# Side-chain swaps in a minibinder against a valyl-tRNA synthetase arm domain

The target was the valyl-tRNA synthetase tRNA-binding arm domain-containing protein from Phocaeicola vulgatus, or possibly one domain of it.

Target sequence: MTGYINRQNENLLDNIIDRIEYFKGFISKIEEKLKNDSFINKAPESIIKREKQKLEDSKSQLLLLQEKMRTITNE

Starting minibinder: QEEVEEIISLIKWIIQLIVILIKIIAAARSRASDSGSGSDAARRIRRIARRLIKLIRDAAEKLARLLRKASRKQ

Computed backbone of the complex, before any changes:
């Protein structure tokens, strides 16, 4: 069984790692905002709900990227 | 409890990353022995391995934080 990681899979893996790090950073910013008392107390409820939805959507995207990484490295 | 689910999910992710890392290291060893031009491929694969190690470290740090939080809520 020869080298299983080719040039195309290397590029895909790099891209997936980039996207994982992006969403981790994006999630961190949303979580920091939702813990901020000034934001929670002053922002309209609809804005807070939108931030919470973005957080859940981003966490879902992160899980999909994790599964995609597993898939490209499997045979 | 949602904290337990998050802890379990994170452990699974770390294990997955370790498995992928082992595969990447095996691929790097195979290419390094094949040819001189394989040194360029080995460097690229080694760089990916370093990125995977960073992801593992980040996940382990988060796991440690979650475990400390869980122990305070006994």
């Amino acid at each position: 069984m020869t080298g299983y990681i080719n040039r195309q899979n290397e590029n895909l893996l790099d891209n997936i790692i980039d996207r994982i790090e992006y969403f981790k950073g994006f999630i961190s910013k949303i979580e920091e905002k939702l813990k901020n008392d000034s934001f929670i107390n002053k922002a309209p409820e609809s804005i807070i709900k939108r931030e919470k939805q973005k957080l859940e959507d981003s966490k879902s995207q992160l899980l999909l990227l994790q599964e995609k990484m597993r898939t490209i490295t499997n045979e | 409890q949602e904290e337990v689910e998050e802890i379990i999910s994170l452990i699974k992710w770390i294990i997955q990353l370790i498995v992928i890392l082992i595969k990447i290291i095996a691929a790097a060893r195979s290419r390094a022995s094949d040819s001189g031009s394989g040194s360029d491929a080995a460097r690229r694969i080694r760089r990916i391995a370093r990125r995977l190690i960073k992801l593992i470290r980040d996940a382990a740090e988060k796991l440690a934080r979650l475990l400390r939080k869980a122990s305070r809520k006994q």

All structures and binding outcomes described here were computed rather than measured.

## Round 1: I20N

Binder Ile20, on helix 1, rested against target Met69 and Thr73. With asparagine in its place, the design was predicted to bind far more weakly, and no reliable complex emerged. A polar amide probably made a poor substitute for a branched hydrocarbon beside methionine. The starting design remained the running best.

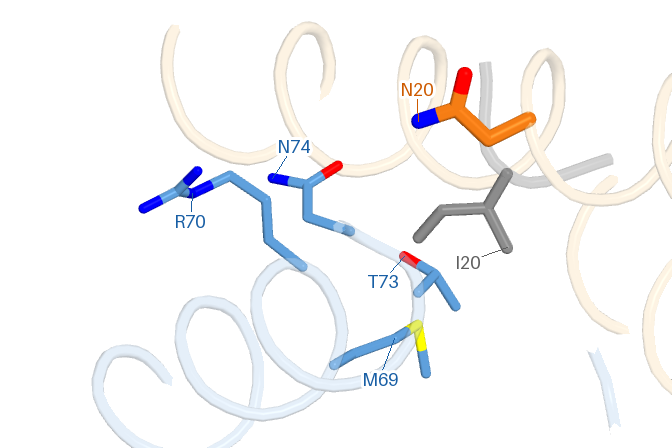
I20N laid onto the earlier pose, with the old side chain gray, the new one orange, and target Met69, Arg70, Thr73 and Asn74 blue. These views use one predicted model apiece and draw its polar contacts as dashes; some don't hold up in repeat predictions, and the text doesn't count them.

## Round 2: I20T+A41S

The same binder isoleucine became threonine, while Ala41 on helix 2, which had no lasting target contact, became serine. The predicted effect was positive, and both swaps entered the running best.

Thr20 stayed against target Thr73, binder Lys23 gained packing there too, and Ser41 only grazed target Arg7. Threonine may have fitted because it branches at the beta carbon as isoleucine does, but neither swap could be credited alone.

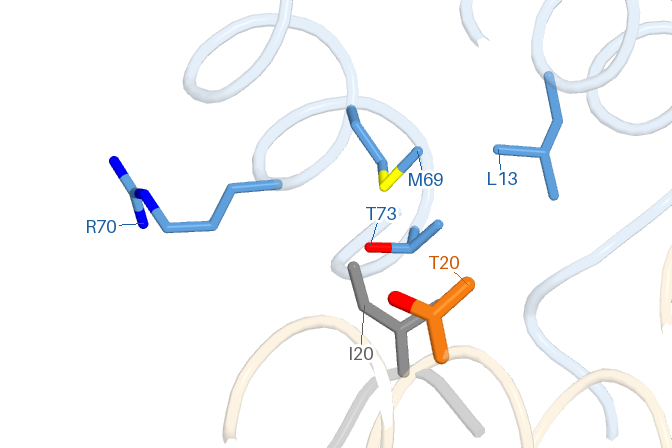
I20T among target Leu13, Met69, Arg70 and Thr73.

## Round 3: D58E

Binder Asp58, which formed a salt bridge with target Lys24, was lengthened to glutamate. Predicted binding was about the same, so the swap was dropped. Glu58 kept the bridge, and binder Lys54 gained one with target Glu21. The flexible Lys24 could apparently reach either acid.

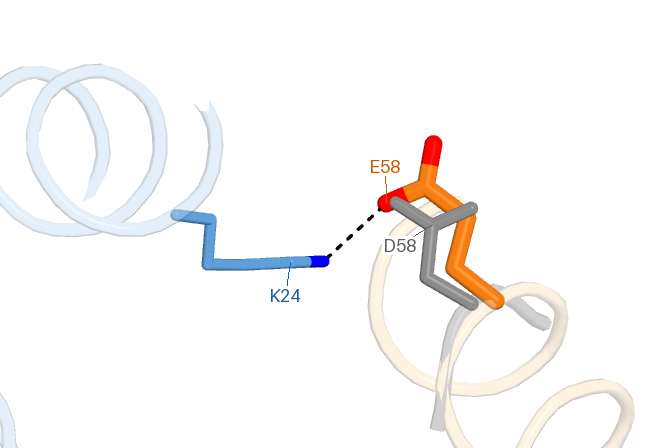
D58E beside target Lys24.

## Round 4: Q16E

Binder Gln16 hydrogen-bonded to the backbone of target Gln66 and leaned on Arg70. Changing it to glutamate was predicted to impair binding, and the running best stood. Glu16 still touched Arg70 but lost the hydrogen bond and formed no salt bridge. Bringing an unpaired charge into the interface may have been the cost.

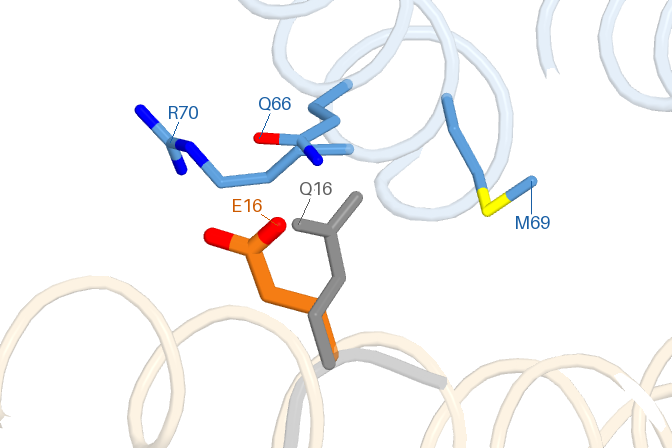
Q16E with target Gln66, Met69 and Arg70.

## Round 5: T20N

Asparagine replaced binder Thr20, which lay against target Thr73. The predicted effect was strongly negative, and threonine stayed. Asn20 touched and hydrogen-bonded to Thr73, yet the binder shifted on the target. Together with round 1, this suggested that a beta-branched shape mattered more here than a hydrogen bond.

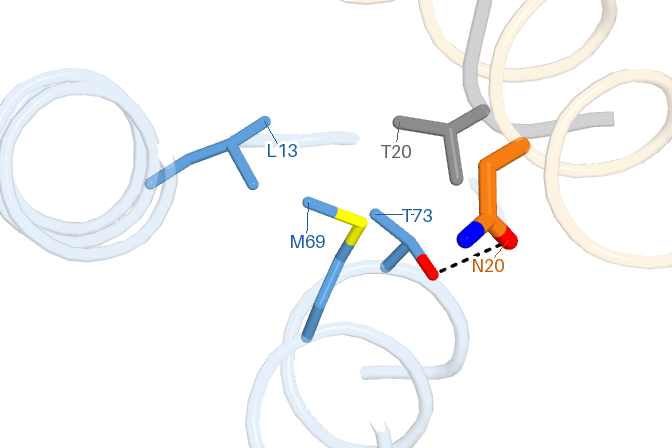
T20N near target Leu13, Met69 and Thr73.

## Round 6: I24T

Binder Ile24, nestled against target Ile5 and Leu13, became threonine. This variant was predicted to bind much more weakly and was discarded. Its placement was too uncertain to assign contacts. Threonine is shorter and carries a hydroxyl, so it probably covered these two hydrophobic partners poorly.

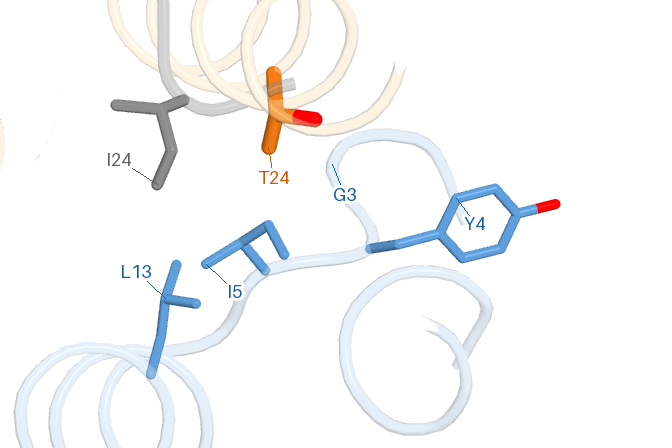
I24T overlaid on the earlier pose, with target Gly3, Tyr4, Ile5 and Leu13.

## Round 7: R51Q

Binder Arg51 formed salt bridges with target Asp14, Asp18 and Glu21, hydrogen-bonded to the Asp14 backbone and lay across Ile17. A swap to glutamine was predicted to impair binding severely and was rejected. No dependable binding arrangement was found, plausibly because a neutral amide could not balance this cluster of acids.

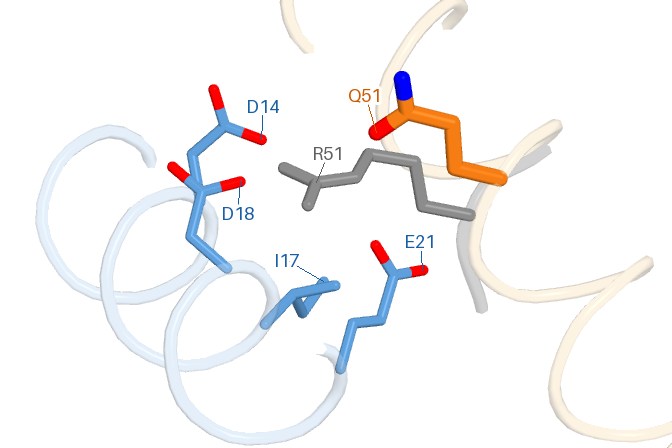
R51Q placed on the earlier pose, facing target Asp14, Ile17, Asp18 and Glu21.

## Round 8: R44K+R51L

Binder Arg44, paired with target Glu10 and close to the like-charged Arg7, became lysine. Binder Arg51, at the acidic cluster, became leucine. The pair had a large negative predicted effect, and neither was kept.

Lys44 hydrogen-bonded to target Asn11 and no longer paired with Glu10. Leu51 still covered target Ile17 but could form no salt bridges, and a new one between binder Arg47 and target Asp18 did not compensate. Given round 7, the lost charge at position 51 was the likelier cause.

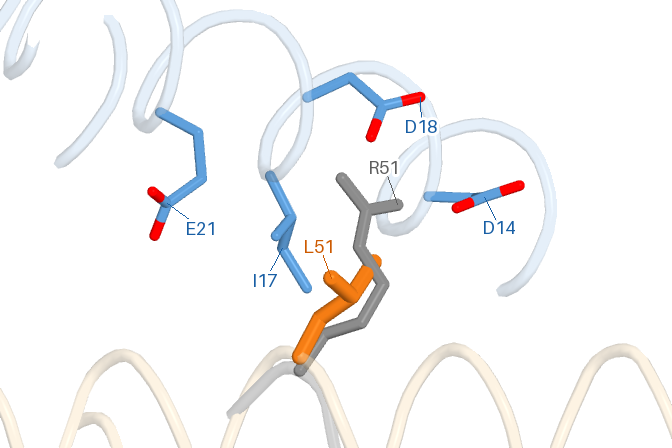
R51L opposite target Asp14, Ile17, Asp18 and Glu21.

## Round 9: W13S+D58E

Serine replaced binder Trp13, which spanned target Ile20, Gln66 and Met69, and glutamate again replaced binder Asp58 opposite target Lys24. The design was predicted to bind far more weakly and was set aside, with no trustworthy complex to inspect. Since D58E alone had changed little, removing the broad indole ring was probably responsible.

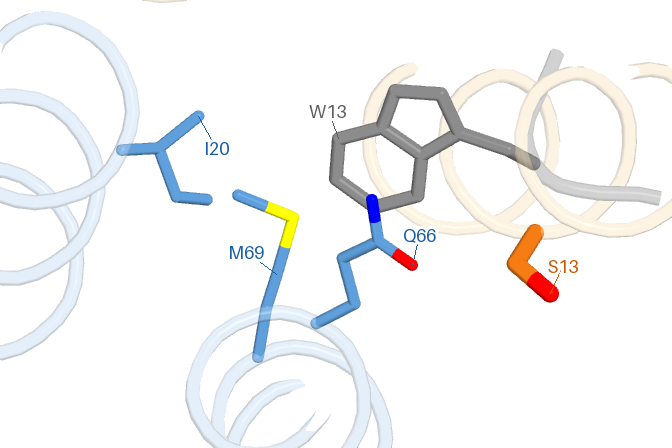
W13S superimposed on the earlier pose, with target Ile20, Gln66 and Met69.

## Round 10: A27L+D58N

Binder Ala27, which had no consistent partner, became leucine, and binder Asp58, the partner of target Lys24, became asparagine. Together they were predicted to impair binding, so both were dropped.

Leu27 reached target Ile5 while binder Ile24 lost contact with it, and Asn58 made no stable contact. Crowding near Ile5, the missing salt bridge or both could have explained the decline.

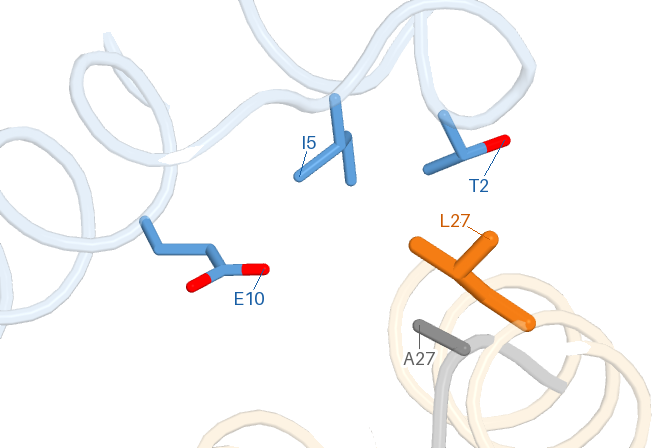
A27L near target Thr2, Ile5 and Glu10.

## Round 11: L52F

Binder Leu52, seated against target Ile17, was enlarged to phenylalanine. The predicted effect was neutral, and leucine stayed. The ring touched both target Ile17 and Met69, but binder Ile24 and Ile48 lost contact with target Ile5 and Leu13, respectively. Gains and losses in packing may have cancelled.

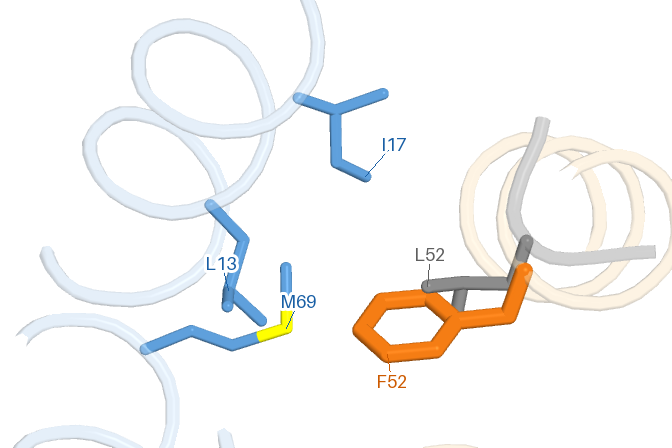
L52F among target Leu13, Ile17 and Met69.

## Round 12: Q16T

Threonine replaced binder Gln16, which engaged target Arg70 and the backbone of Gln66. This design was predicted to bind more tightly and became the running best.

Thr16 gave up the backbone hydrogen bond but touched target Met69 as well as Arg70. Nearby, binder Val19 met target Thr73, while binder Thr20 reached target Leu13 and exchanged its packing against Thr73 for a hydrogen bond. A compact, neutral residue may have let helix 1 settle more snugly. The result also suggested that the lost bond alone had not been the trouble with Q16E.

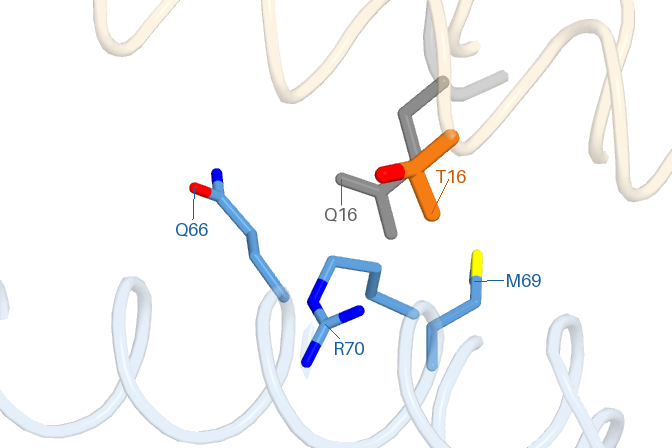
Q16T alongside target Gln66, Met69 and Arg70.

## Round 13: V19L+R51K

Binder Val19, touching target Thr73, became leucine. Binder Arg51, now bridging target Asp14 and Asp18 while lying on Ile17, became lysine. Predicted binding was essentially unchanged, and neither swap was adopted.

Leu19 only brushed Thr73, whereas Lys51 preserved both bridges and the Ile17 contact. Unlike glutamine or leucine, lysine offered a positive charge on a long aliphatic stem, which seemed to be what this site needed.

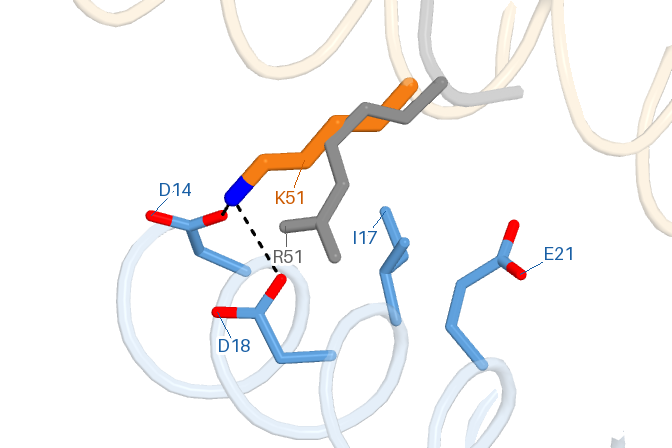
R51K with target Asp14, Ile17, Asp18 and Glu21.

## Round 14: A27E

Binder Ala27, by now skimming target Tyr4, Ile5 and Glu10, became glutamate. The swap was predicted neither to improve nor to impair binding and was left out. Glu27 touched Ile5 and hydrogen-bonded to the backbone of Tyr4 and Ile5. The cost of stripping water from a carboxylate may have offset those bonds.

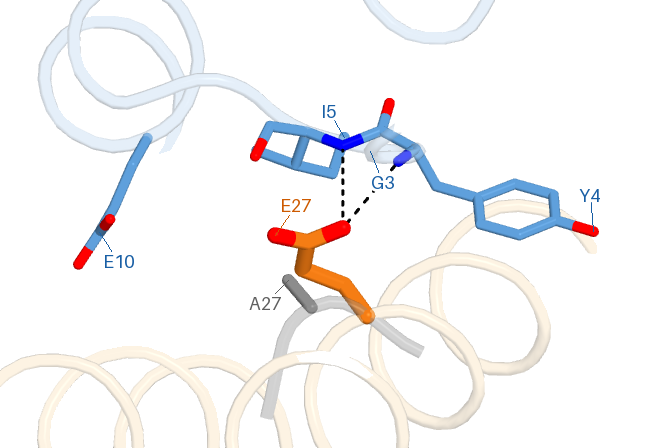
A27E beside target Gly3, Tyr4, Ile5 and Glu10.

## Round 15: K23H+D34A

Binder Lys23 lay along target Gly3, Tyr4, Ile5 and Thr73 and hydrogen-bonded to the backbone of Thr2 and Thr73. It became histidine, while Asp34, a binder loop residue with no regular target contact, became alanine. The predicted effect was negligible, leaving the running best in place.

His23 retained most of the packing without the hydrogen bonds, and Ala34 stayed unengaged. Those bonds therefore appeared dispensable.

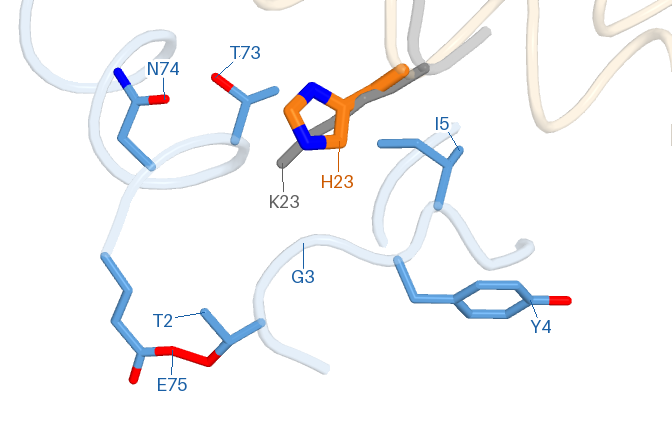
K23H with target Thr2 to Ile5 and Thr73 to Glu75.

## Round 16: A26L

Leucine replaced binder Ala26, which touched target Tyr4. The variant was predicted to bind about as tightly, and alanine was retained. Despite its size, Leu26 found no persistent partner, suggesting that this contact with the target's loop contributed little.

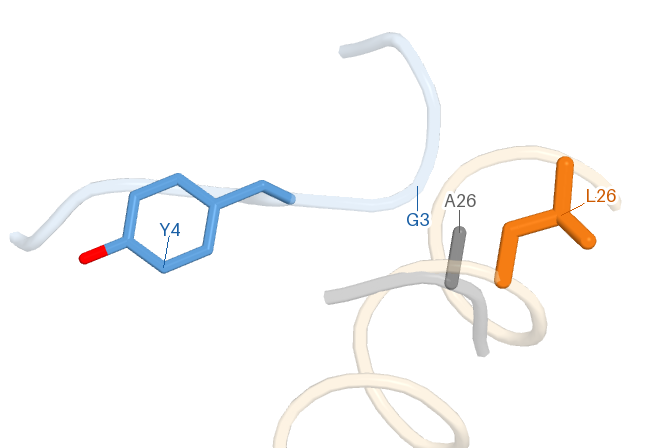
A26L near target Gly3 and Tyr4.

## Round 17: L52S+L55A

Binder Leu52 and Leu55 both pressed against target Ile17, with Leu52 also reaching Met69. Changing them to serine and alanine was predicted to impair binding greatly, so both leucines stayed. The variant could not be placed with confidence. Losing hydrophobic cover around Ile17 was the likely reason, though each swap's share was unknown.

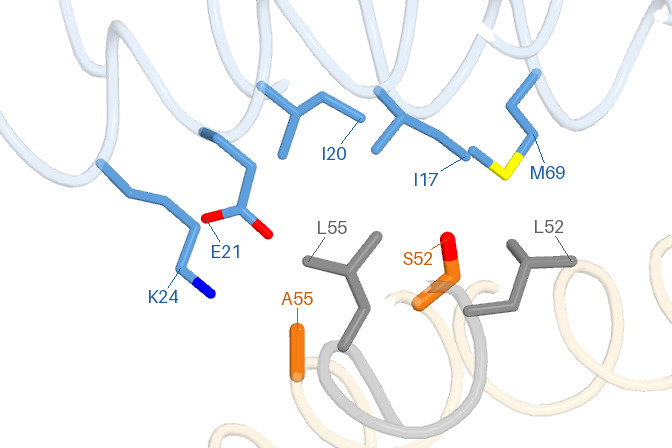
L52S+L55A mapped onto the earlier pose, with target Ile17, Ile20, Glu21, Lys24 and Met69.

## Round 18: R31Y

Binder Arg31 formed a salt bridge with target Glu10 but also lay against the positively charged Arg7. Tyrosine there left predicted binding about level and was not taken forward. Tyr31 touched and hydrogen-bonded to Glu10, while binder Arg44 lost its bond to target Asn11. Relief from charge repulsion may have balanced the lost bridge.

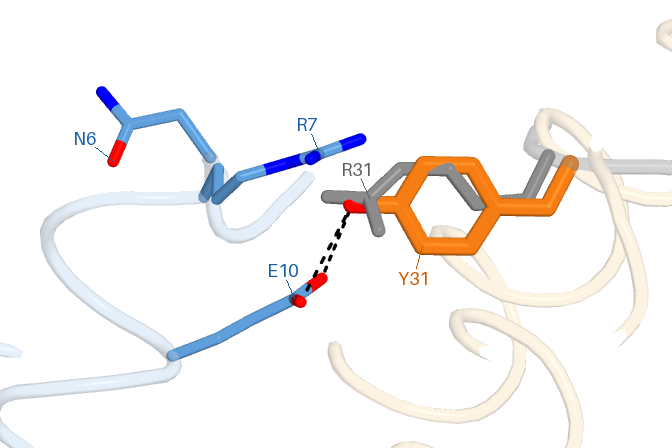
R31Y next to target Asn6, Arg7 and Glu10.

## The final design: Q16T+I20T+A41S

The best design overall came from round 12. It was predicted to bind more tightly than the start, with a confidently modelled interface.

Final sequence: QEEVEEIISLIKWIITLIVTLIKIIAAARSRASDSGSGSDSARRIRRIARRLIKLIRDAAEKLARLLRKASRKQ

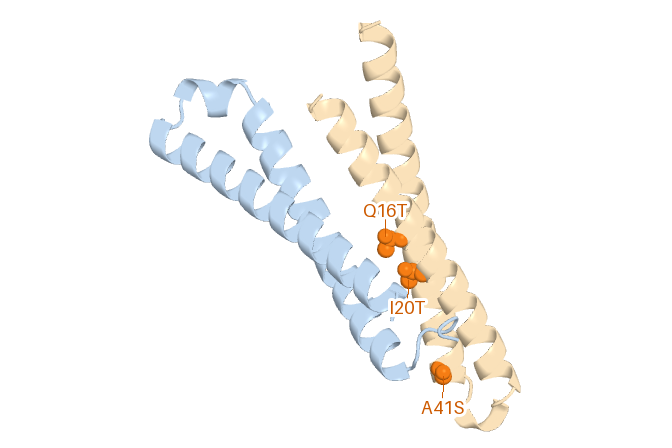
The final complex, with the target pale blue, the binder pale orange, and the Q16T, I20T and A41S side chains as orange spheres.

## What this target wants from a binder

The predictions favored substantial hydrophobic side chains on both binder helices: Trp13 over target Ile20 and Met69, Ile24 against target Ile5 and Leu13, and the Leu52 and Leu55 pair around target Ile17. They also favored a long, positive residue at binder position 51, either arginine or lysine, facing target Asp14 and Asp18.

Near target Met69 and Thr73, compact branched residues fared best, with threonine at binder position 16 and threonine or isoleucine at 20. Either acid served at binder position 58 opposite target Lys24, and binder positions 19, 23, 26, 27 and 31 each tolerated a swap without predicted gain.

The predictions argued against asparagine at binder position 20, glutamate at 16, a neutral residue at 51, and replacing the hydrophobic anchors with small or polar side chains.